# Designing a minibinder against Synechocystis slr1840

A surface that mixes exposed nonpolar side chains with charged ones poses a chemical problem: a binder must shield the former from water without burying the latter unpaired. The uncharacterized Synechocystis protein slr1840 presents such a site.

Target sequence: MRQILIAPDSFKGTLSAGEVCQIALDVLAPEFDCVAHPLADGGEGTLEAIANNLDGQWQTVRVQGPLPDQTVDACYLWLPQEETAVIEMARASGLPLVPVGEHNPEIATSYGTGELITHAARRGAKQIQLAIGGSATNDAGLGLLMALGWQFLDSQGQSVGWGGQALGKVAEIIPPVLNAFPQVTVLCDVTNPFYGANGAAQVYAPQKGADPAMVQRLDQGLRHFARVVREFDGFEINFPRAGAAGGMGGGVAWALETKIESGFTAIAKLTQLEQAMAGCDLVITGEGCFDHQSPQGKVVGGVLELAKKINKPAIIVAGQCQLSQTVLPNVLKIFSLVGPDMPLEKALQHPQTALKKRLVQVKQYLIQSQN

Starting binder, a helical protein of 109 residues: SDEVEELARAIKYLAKLIKFIARILEERGDKDAADKLKELAERIRDLAEKFEETGNPEYLKQAAELVEEVAELIDEVLEKAEKLGDPRLAKYAELLAKLIEKLAEKLEK

The two are predicted to dock like this:
């Protein structure tokens, strides 16, 4: 019996990766031996995709929110067999937690994300996968690091406090009294450096509520902090990806000696995608891609690259995007949900029906191609 | 590969602590001890980075030898902490000793 791996991204705005897998199982499983492997890229739906693949436990912790007078109930995924916690920064320190009129990256703190890390460490985590998208902050991870026991002092020996406004005040860094903290991997696909014209403040602080004067202050704070870090231990914090999440990428890479990985790569490793794919005869992957201008997504691209590496044939099911310019030799066929028999508006209104229709065509194609 | 990354990160963090201890000693006027520890920390970090990049166990062995040299100095650092009246120095020297012992246990396969 041919074994088919179903390894999609979500069809964003319409179907979760898990729902895509279930529809594919319902259509294909009578004729084929199908294995569901829902994926994500480190953004929305990441914890849920991992929970669908691994036996995980949701942990809810009351932590510091992004505003100084705010607490939130934030959850993360504990994977006891893998000794790994998967944490989304946005659940503790995310912009959606801040009322629209109160967006202020000079005040917003990442402290609550550090509290999630501490909780996971006490739970027994040896590894942490930290997704940093959707942050409210421009504090370079100062709040997170303070929650882990780092001290950042001004020239008078006093704490610099929280928020992006604190960065320019740092004169002395005191590392924590470490017990065994878990190995942290940051999930990031943004390439922006720490500061400068393409840095965290200039590019991302406006959407977090910064006006032009605040952007300049935040960028100067990041530059000052980079100098203090260099003086502390010679670390060059202004590297590609360091500007992610208001400088969090740089701050935790420096302080925790972390690795920054693409979200897809980290999730694929954690869920053992390569092992699952090696055990199959064919891979079906896909994404929602209803915007014809969008390039191939990180999940589809990653699945296709892996499939090519280990010589597995692949089929792509996508919302609307023609992928002919990105077709690899191991791609047998591409099926678009949108077409002459399924206009875009109808596919968006009835995404389950549209997907089911194309998966029936995938099934027919596979039956006809069998010898 | 995960073990290589874990060991390298642990050693780089040890180097960070050694530099911090050196900074305390320098602030207290013990420039000779501070310069010695700074030099060891830089060499340890460089070797840990080479180990992480290549996976070559010779770099790990060389870093471990330098870490042992630091461990032999810990008693001197603790004695200096008492003379200088600096409880921070004592606290971080004890932390460093504990982390070195933990590293040594991991290296015993």
């Amino acid at each position: 019996m041919r074994q088919i791996l179903i390894a999609p991204d979500s069809f964003k705005g319409t179907l979760s990766a898990g729902e895509v897998c279930q529809i594919a199982l319902d259509v294909l499983a009578p004729e084929f031996d199908c294995v569901a492997h829902p994926l994500a890229d480190g953004g929305e739906g990441t914890l849920e995709a991992i929970a669908n693949n691994l036996d995980g436990q949701w942990q809810t912790v009351r932590v510091q929110g992004p505003l100084p007078d705010q607490t939130v109930d934030a959850c993360y995924l504990w994977l006891p067999q893998e000794e790994t916690a998967v944490i989304e920064m946005a659940r503790a320190s995310g912009l959606p937690l801040v009322p629209v009129g109160e967006h202020n990256p000079e005040i917003a703190t990442s402290y609550g994300t550090g509290e999630l890390i501490t909780h996971a460490a006490r739970r027994g985590a040896k590894q942490i996968q930290l997704a940093i998208g959707g942050s409210a902050t421009n504090d370079a991870g100062l709040g997170l690091l303070m929650a882990l026991g780092w001290q950042f002092l001004d020239s008078q020996g006093q704490s610099v406090g929280w928020g992006g406004q604190a960065l320019g005040k740092v004169a002395e860094i005191i590392p924590p009294v470490l017990n065994a903290f878990p190995q942290v991997t940051v999930l990031c696909d943004v390439t922006n450096p720490f500061y400068g014209a393409n840095g965290a403040a200039q590019v991302y602080a406006p959407q977090k509520g910064a006006d032009p004067a605040m952007v300049q202050r935040l960028d100067q704070g990041l530059r000052h902090f980079a100098r203090v870090v260099r003086e502390f231990d010679g670390f060059e914090i202004n590297f590609p990806r360091a500007g992610a999440a208001g400088g969090m990428g740089g701050g935790v890479a420096w302080a925790l000696e972390t690795k920054i990985e693409s979200g897809f790569t980290a999730i694929a490793k954690l869920t053992q995608l390569e092992q699952a794919m090696a055990g199959c005869d064919l891979v079906i992957t896909g994404e929602g891609c209803f915007d014809h201008q969008s390039p191939q997504g990180k999940v589809v691209g990653g699945v296709l690259e892996l499939a090519k590496k280990i010589n597995k044939p692949a089929i792509i099911v996508a919302g609307q995007c023609q992928l002919s310019q990105t077709v690899l030799p191991n791609v047998l066929k591409i099926f678009s949900l949108v077409g002459p028999d399924m206009p875009l508006e109808k596919a968006l209104q009835h995404p389950q029906t549209a997907l089911k229709k194309r998966l029936v065509q995938v099934k027919q194609y596979l039956i006809q191609s069998q010898n | 590969s995960d073990e290589v990354e874990e060991l390298a990160r642990a050693i780089k963090y040890l180097a960070k602590l050694i530099k911090f201890i050196a900074r305390i000693l320098e602030e207290r006027g013990d420039k000779d001890a501070a310069d010695k520890l700074k030099e060891l920390a830089e060499r340890i970090r460089d070797l840990a980075e080479k180990f992480e990049e290549t996976g070559n166990p010779e770099y790990l062995k060389q870093a471990a030898e330098l870490v042992e040299e630091v461990a032999e100095l810990i008693d001197e650092v603790l004695e200096k902490a008492e003379k200088l009246g600096d409880p921070r120095l004592a606290k971080y020297a004890e932390l460093l000793a504990k982390l070195i012992e933990k590293l040594a246990e991991k290296l015993e396969k």

Every structure and binding outcome described here is computed rather than measured. Each round modifies the best design so far, the incumbent, and substitutions carry forward only when the variant replaces it.

1. E5H + R9H + K12N alters helix 1, where E5 and K12 form salt bridges with target K259 and E257, and R9 hydrogen-bonds to target Q183 and the E257 backbone. In the prediction, the set appears to impair binding severely, and the starting design stays. No reliable bound arrangement emerges. Losing complementary charges is a plausible cause, though no single substitution can be blamed.

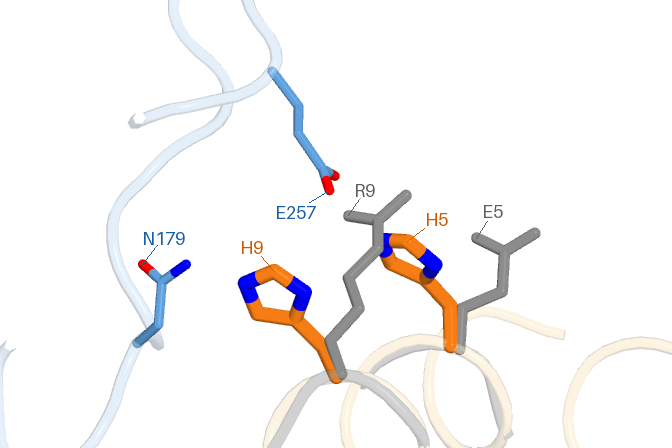
R9H and E5H are shown with the old binder overlaid on the new pose, old side chains in gray, new ones in orange, and target N179 and E257 in blue. These views use one predicted model apiece and draw its polar contacts as dashes; the discussion ignores those that don't recur across predictions.

2. L78A + R88E + Y92F + L95E changes helices 3 and 4. L78 has no lasting target contact, R88 pairs with target E172, Y92 hydrogen-bonds to the target P175 backbone, and both Y92 and L95 rest against target V177. Introducing the set greatly raises predicted affinity, making this the incumbent. F92 and E95 still meet V177, while A78 and E88 make no steady contact. Binder R9 now reaches target F181, and binder Y13 meets target W150, suggesting that helix 1 settles more favorably.

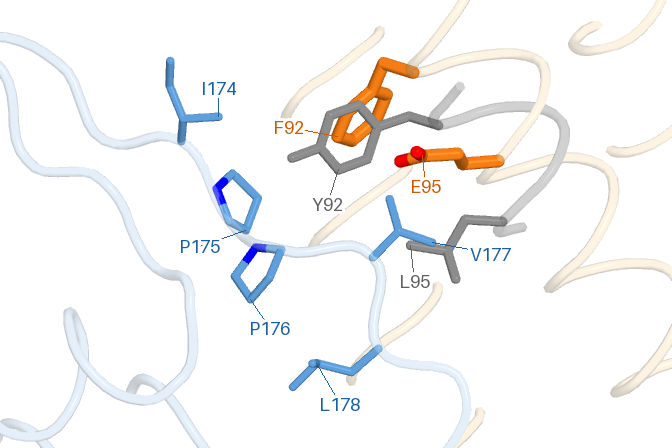
Y92F and L95E are shown with the target stretch from I174 to L178.

3. R23M + R45N + E95V + K102S replaces residues that respectively touch target F232, pair with E257, lie against V177 and graze N179. When these enter the incumbent, modelled binding declines sharply, and they are discarded. The binder cannot be placed with confidence. Removing positive charge near an acidic patch may contribute, as may valine's poor fit to helices.

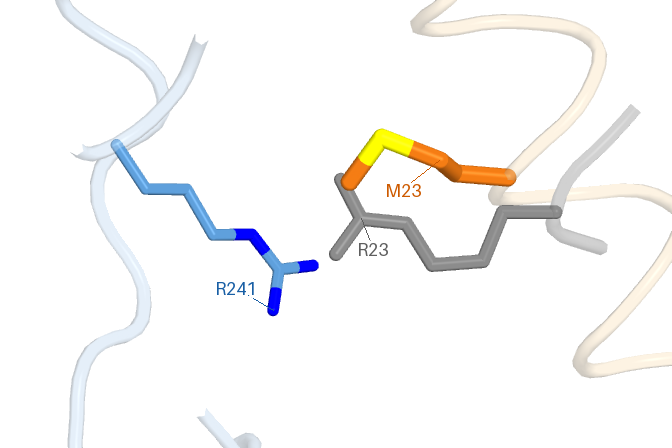
R23M is shown with target R241, the old binder overlaid on the new pose.

4. A78L + E95L restores the starting leucines where A78 lacks a steady partner and E95 touches target V177. The pair is expected to leave affinity essentially intact and is not retained. L95 also meets V177, and L78 remains uninvolved. The gain in round 2 therefore probably comes from R88E, Y92F or both.

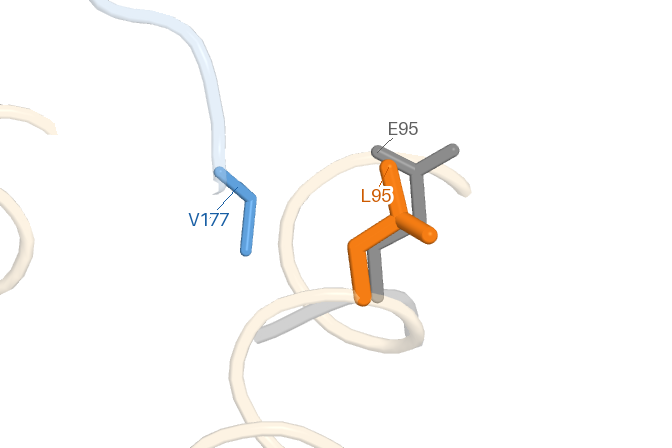
E95L is shown beside target V177.

5. K12M + R45H + E95V replaces K12, which touches target E257, R45, which pairs with that glutamate, and E95, which contacts target V177. Once these are in the sequence, predicted affinity is much lower, so the incumbent stands. There is no dependable complex to inspect. As in round 3, basic residues are lost and V95 is added, so the two explanations remain entangled.

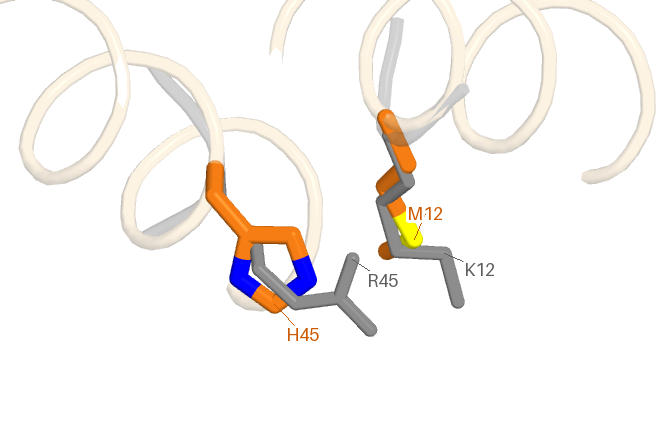
R45H and K12M are shown with the old binder overlaid on the new pose and no target residue near enough to draw.

6. K19F + K38R + A78L + E95L combines the reversions of round 4 with changes at K19, which hydrogen-bonds to the target D233 backbone, and K38, which has no stable target contact. The set appears to improve computed binding slightly and becomes the incumbent. F19 lies against D233 and L95 against target V177, while R38 and L78 stay unengaged. Binder K12 regains its salt bridge to target E257 as binder R45 trades its own for a hydrogen bond to the D233 backbone. This rearrangement may underlie the small gain.

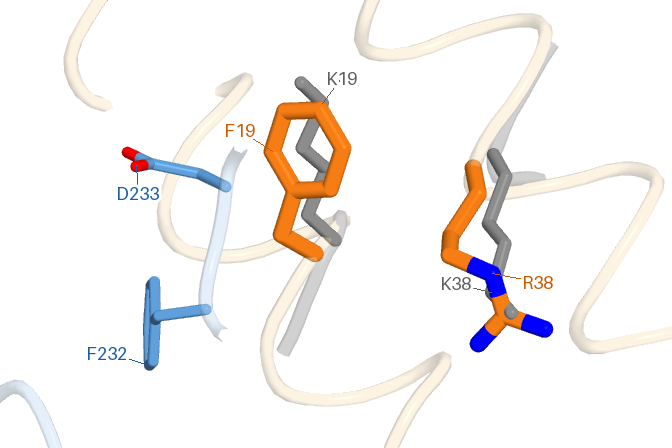
K19F and K38R are shown with target F232 and D233.

7. L96Y enlarges a residue that only brushes target V177. Introducing it keeps predicted affinity about level, and L96 stays. The tyrosine sits more fully against V177, but binder L17 loses its contact there, so one contact may simply replace another.

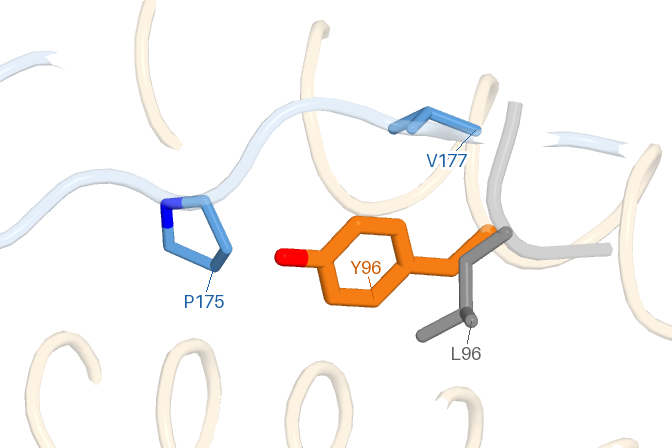
L96Y is shown with target P175 and V177.

8. E27K + L99F changes E27, close to the like-charged target E172, and L99, which touches target V177 and N179. When the pair enters the incumbent, modelled binding holds steady, and neither is kept. K27 forms a salt bridge with E172, and F99 covers target V177 and L178. An exposed ion pair may earn little because water already solvates both charges well.

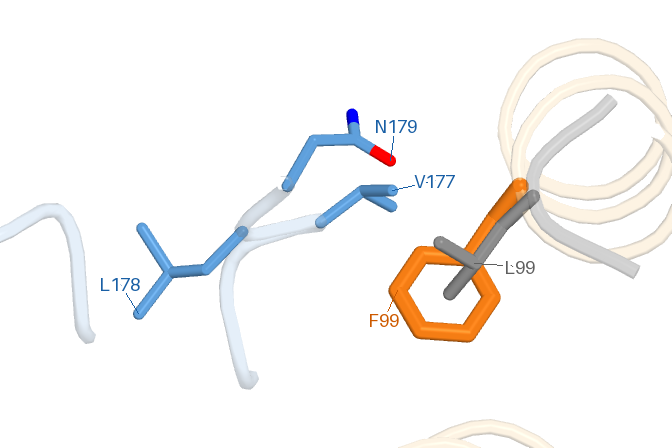
L99F is shown with target V177, L178 and N179.

9. K12R + K102E + K106R replaces lysines that respectively pair with target E257, graze target N179 and have no steady partner. The set is expected to leave affinity much as it is, and the incumbent remains. R12 adds a hydrogen bond to the E257 backbone, and E102 makes one to N179. These gains may be offset by the loss of binder E5's salt bridge to target K259 and binder R9's hydrogen bond to target Q183.

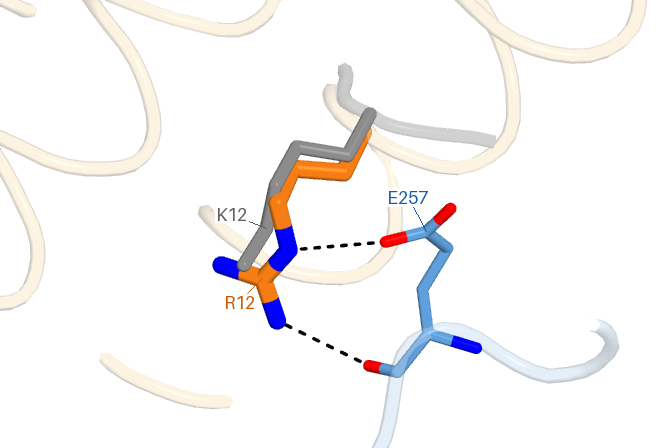
K12R is shown beside target E257.

10. K12R + L95E alters the binder's partners for target E257 and V177. Once both are in the sequence, computed affinity is about unchanged, and neither carries forward. R12 again engages the side chain and backbone of E257, while binder R9 again loses its bond to target Q183. E95 still touches V177, perhaps because its methylene groups can stand in for leucine.

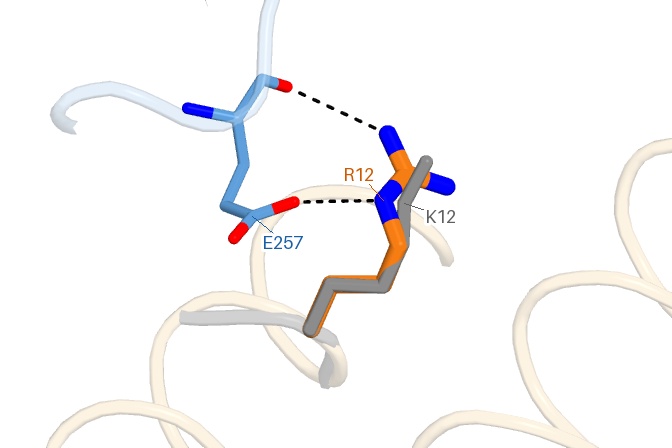
K12R is drawn with target E257.

11. E88R + L95Q + L99F changes E88, which has no lasting contact, and the leucines resting on target V177. The set appears to have no appreciable effect on predicted binding and is set aside. R88 recovers its salt bridge to target E172, Q95 meets V177, and F99 spans target V177 to N179. Tolerance of arginine's return hints that Y92F matters more in round 2, although no variant isolates it.

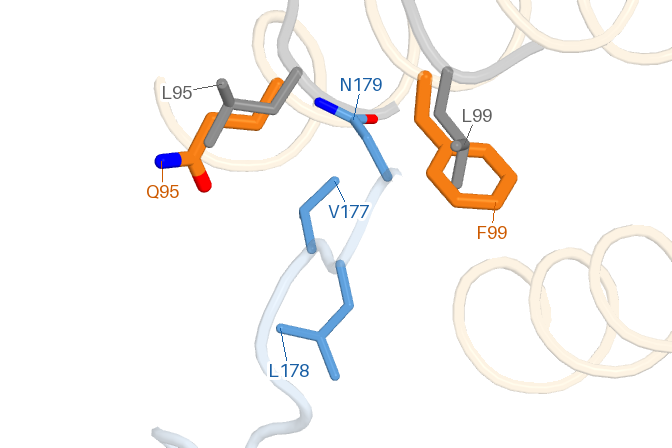
L99F and L95Q are shown with target V177, L178 and N179.

12. K12R + L99F + K102E revisits K12, paired with target E257, L99, against target V177 and N179, and K102, at the edge of N179. Introducing the combination slightly raises predicted affinity, and it becomes the incumbent. R12 adds its backbone hydrogen bond, F99 reaches target L178, and E102 only skims N179. Binder Y13 and K16 also close onto E257. Each substitution has appeared in a neutral set, so small effects may be adding up, but the contacts do not settle this.

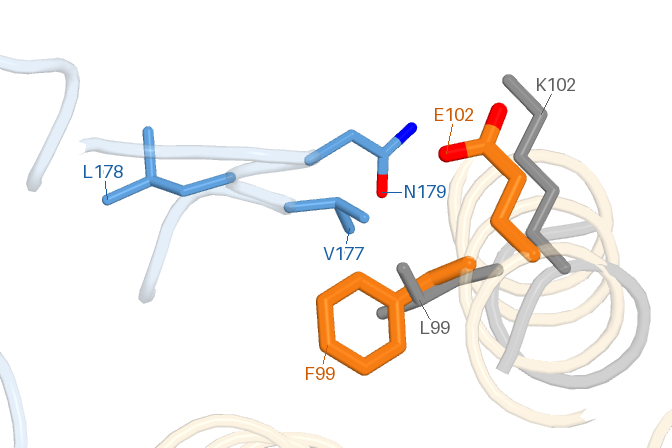
L99F and K102E are shown with target V177, L178 and N179.

13. E102L replaces the glutamate that skims target N179. When it enters the incumbent, modelled binding holds steady, and E102 stays. Leucine makes fuller contact with N179, but a nonpolar side chain probably gains little against a polar amide.

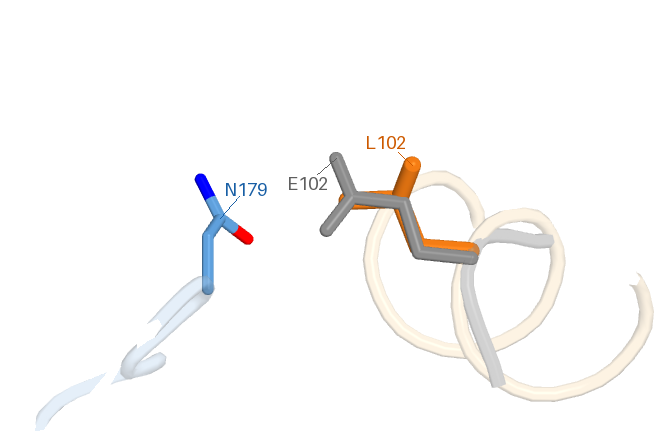
E102L is shown beside target N179.

14. R12H + Y13A + L95M alters R12, paired with target E257, L95, against target V177, and Y13, which contacts target W150, L178 and E257 and hydrogen-bonds to the P176 backbone. The set is expected to lower affinity greatly and is rejected. H12 touches E257 without a salt bridge or hydrogen bond, while A13 and M95 scarcely reach L178 and V177, respectively. Losing the aromatic ring and the charge likely explains much of the decline, though their shares are unknown.

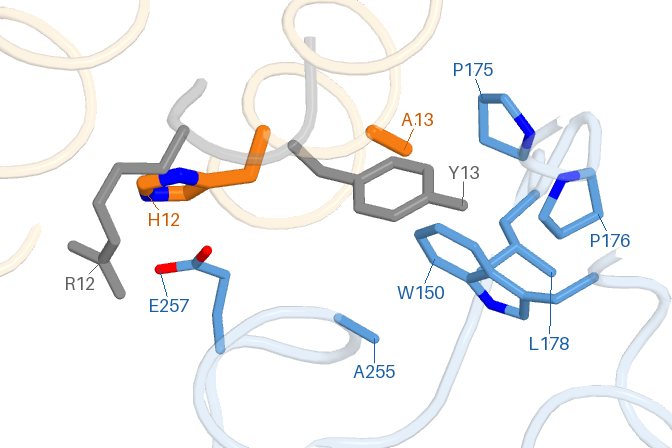
Y13A and R12H are shown with target residues including W150, P176, L178 and E257.

The best design is that of round 12, predicted to bind far better than the start. It carries K12R + K19F + K38R + R88E + Y92F + L99F + K102E.

Final sequence: SDEVEELARAIRYLAKLIFFIARILEERGDKDAADKLRELAERIRDLAEKFEETGNPEYLKQAAELVEEVAELIDEVLEKAEKLGDPELAKFAELLAKFIEELAEKLEK

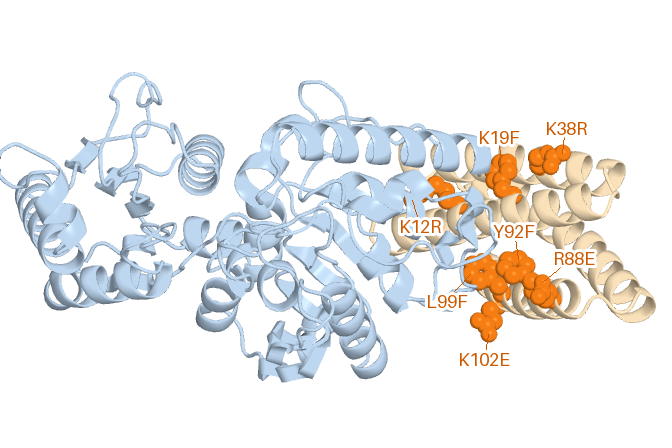
The final complex shows the target in pale blue and the binder in pale orange, with side chains that differ from the start as orange spheres.

The predictions favor a binder whose helix 1 carries most of the interface. Long basic side chains at binder positions 9, 12 and 16 suit the acidic region around target E257 and D233 and donate hydrogen bonds to the target backbone, as does R45 from helix 2. Binder E5 complements target K259. Y13 sets an aromatic ring against target W150 and L178, while nonpolar L17 and F20 cover target P175.

On helix 4, the favored design surrounds target V177 with F92, L95 and F99. Position 95 also accepts glutamate or glutamine, and position 102 is permissive. Salt bridges to target E172 bring no evident predicted benefit. The changes to avoid, each tested only in combination, are stripping charges from binder positions 5, 9, 12 and 45, shortening Y13, and placing valine at position 95.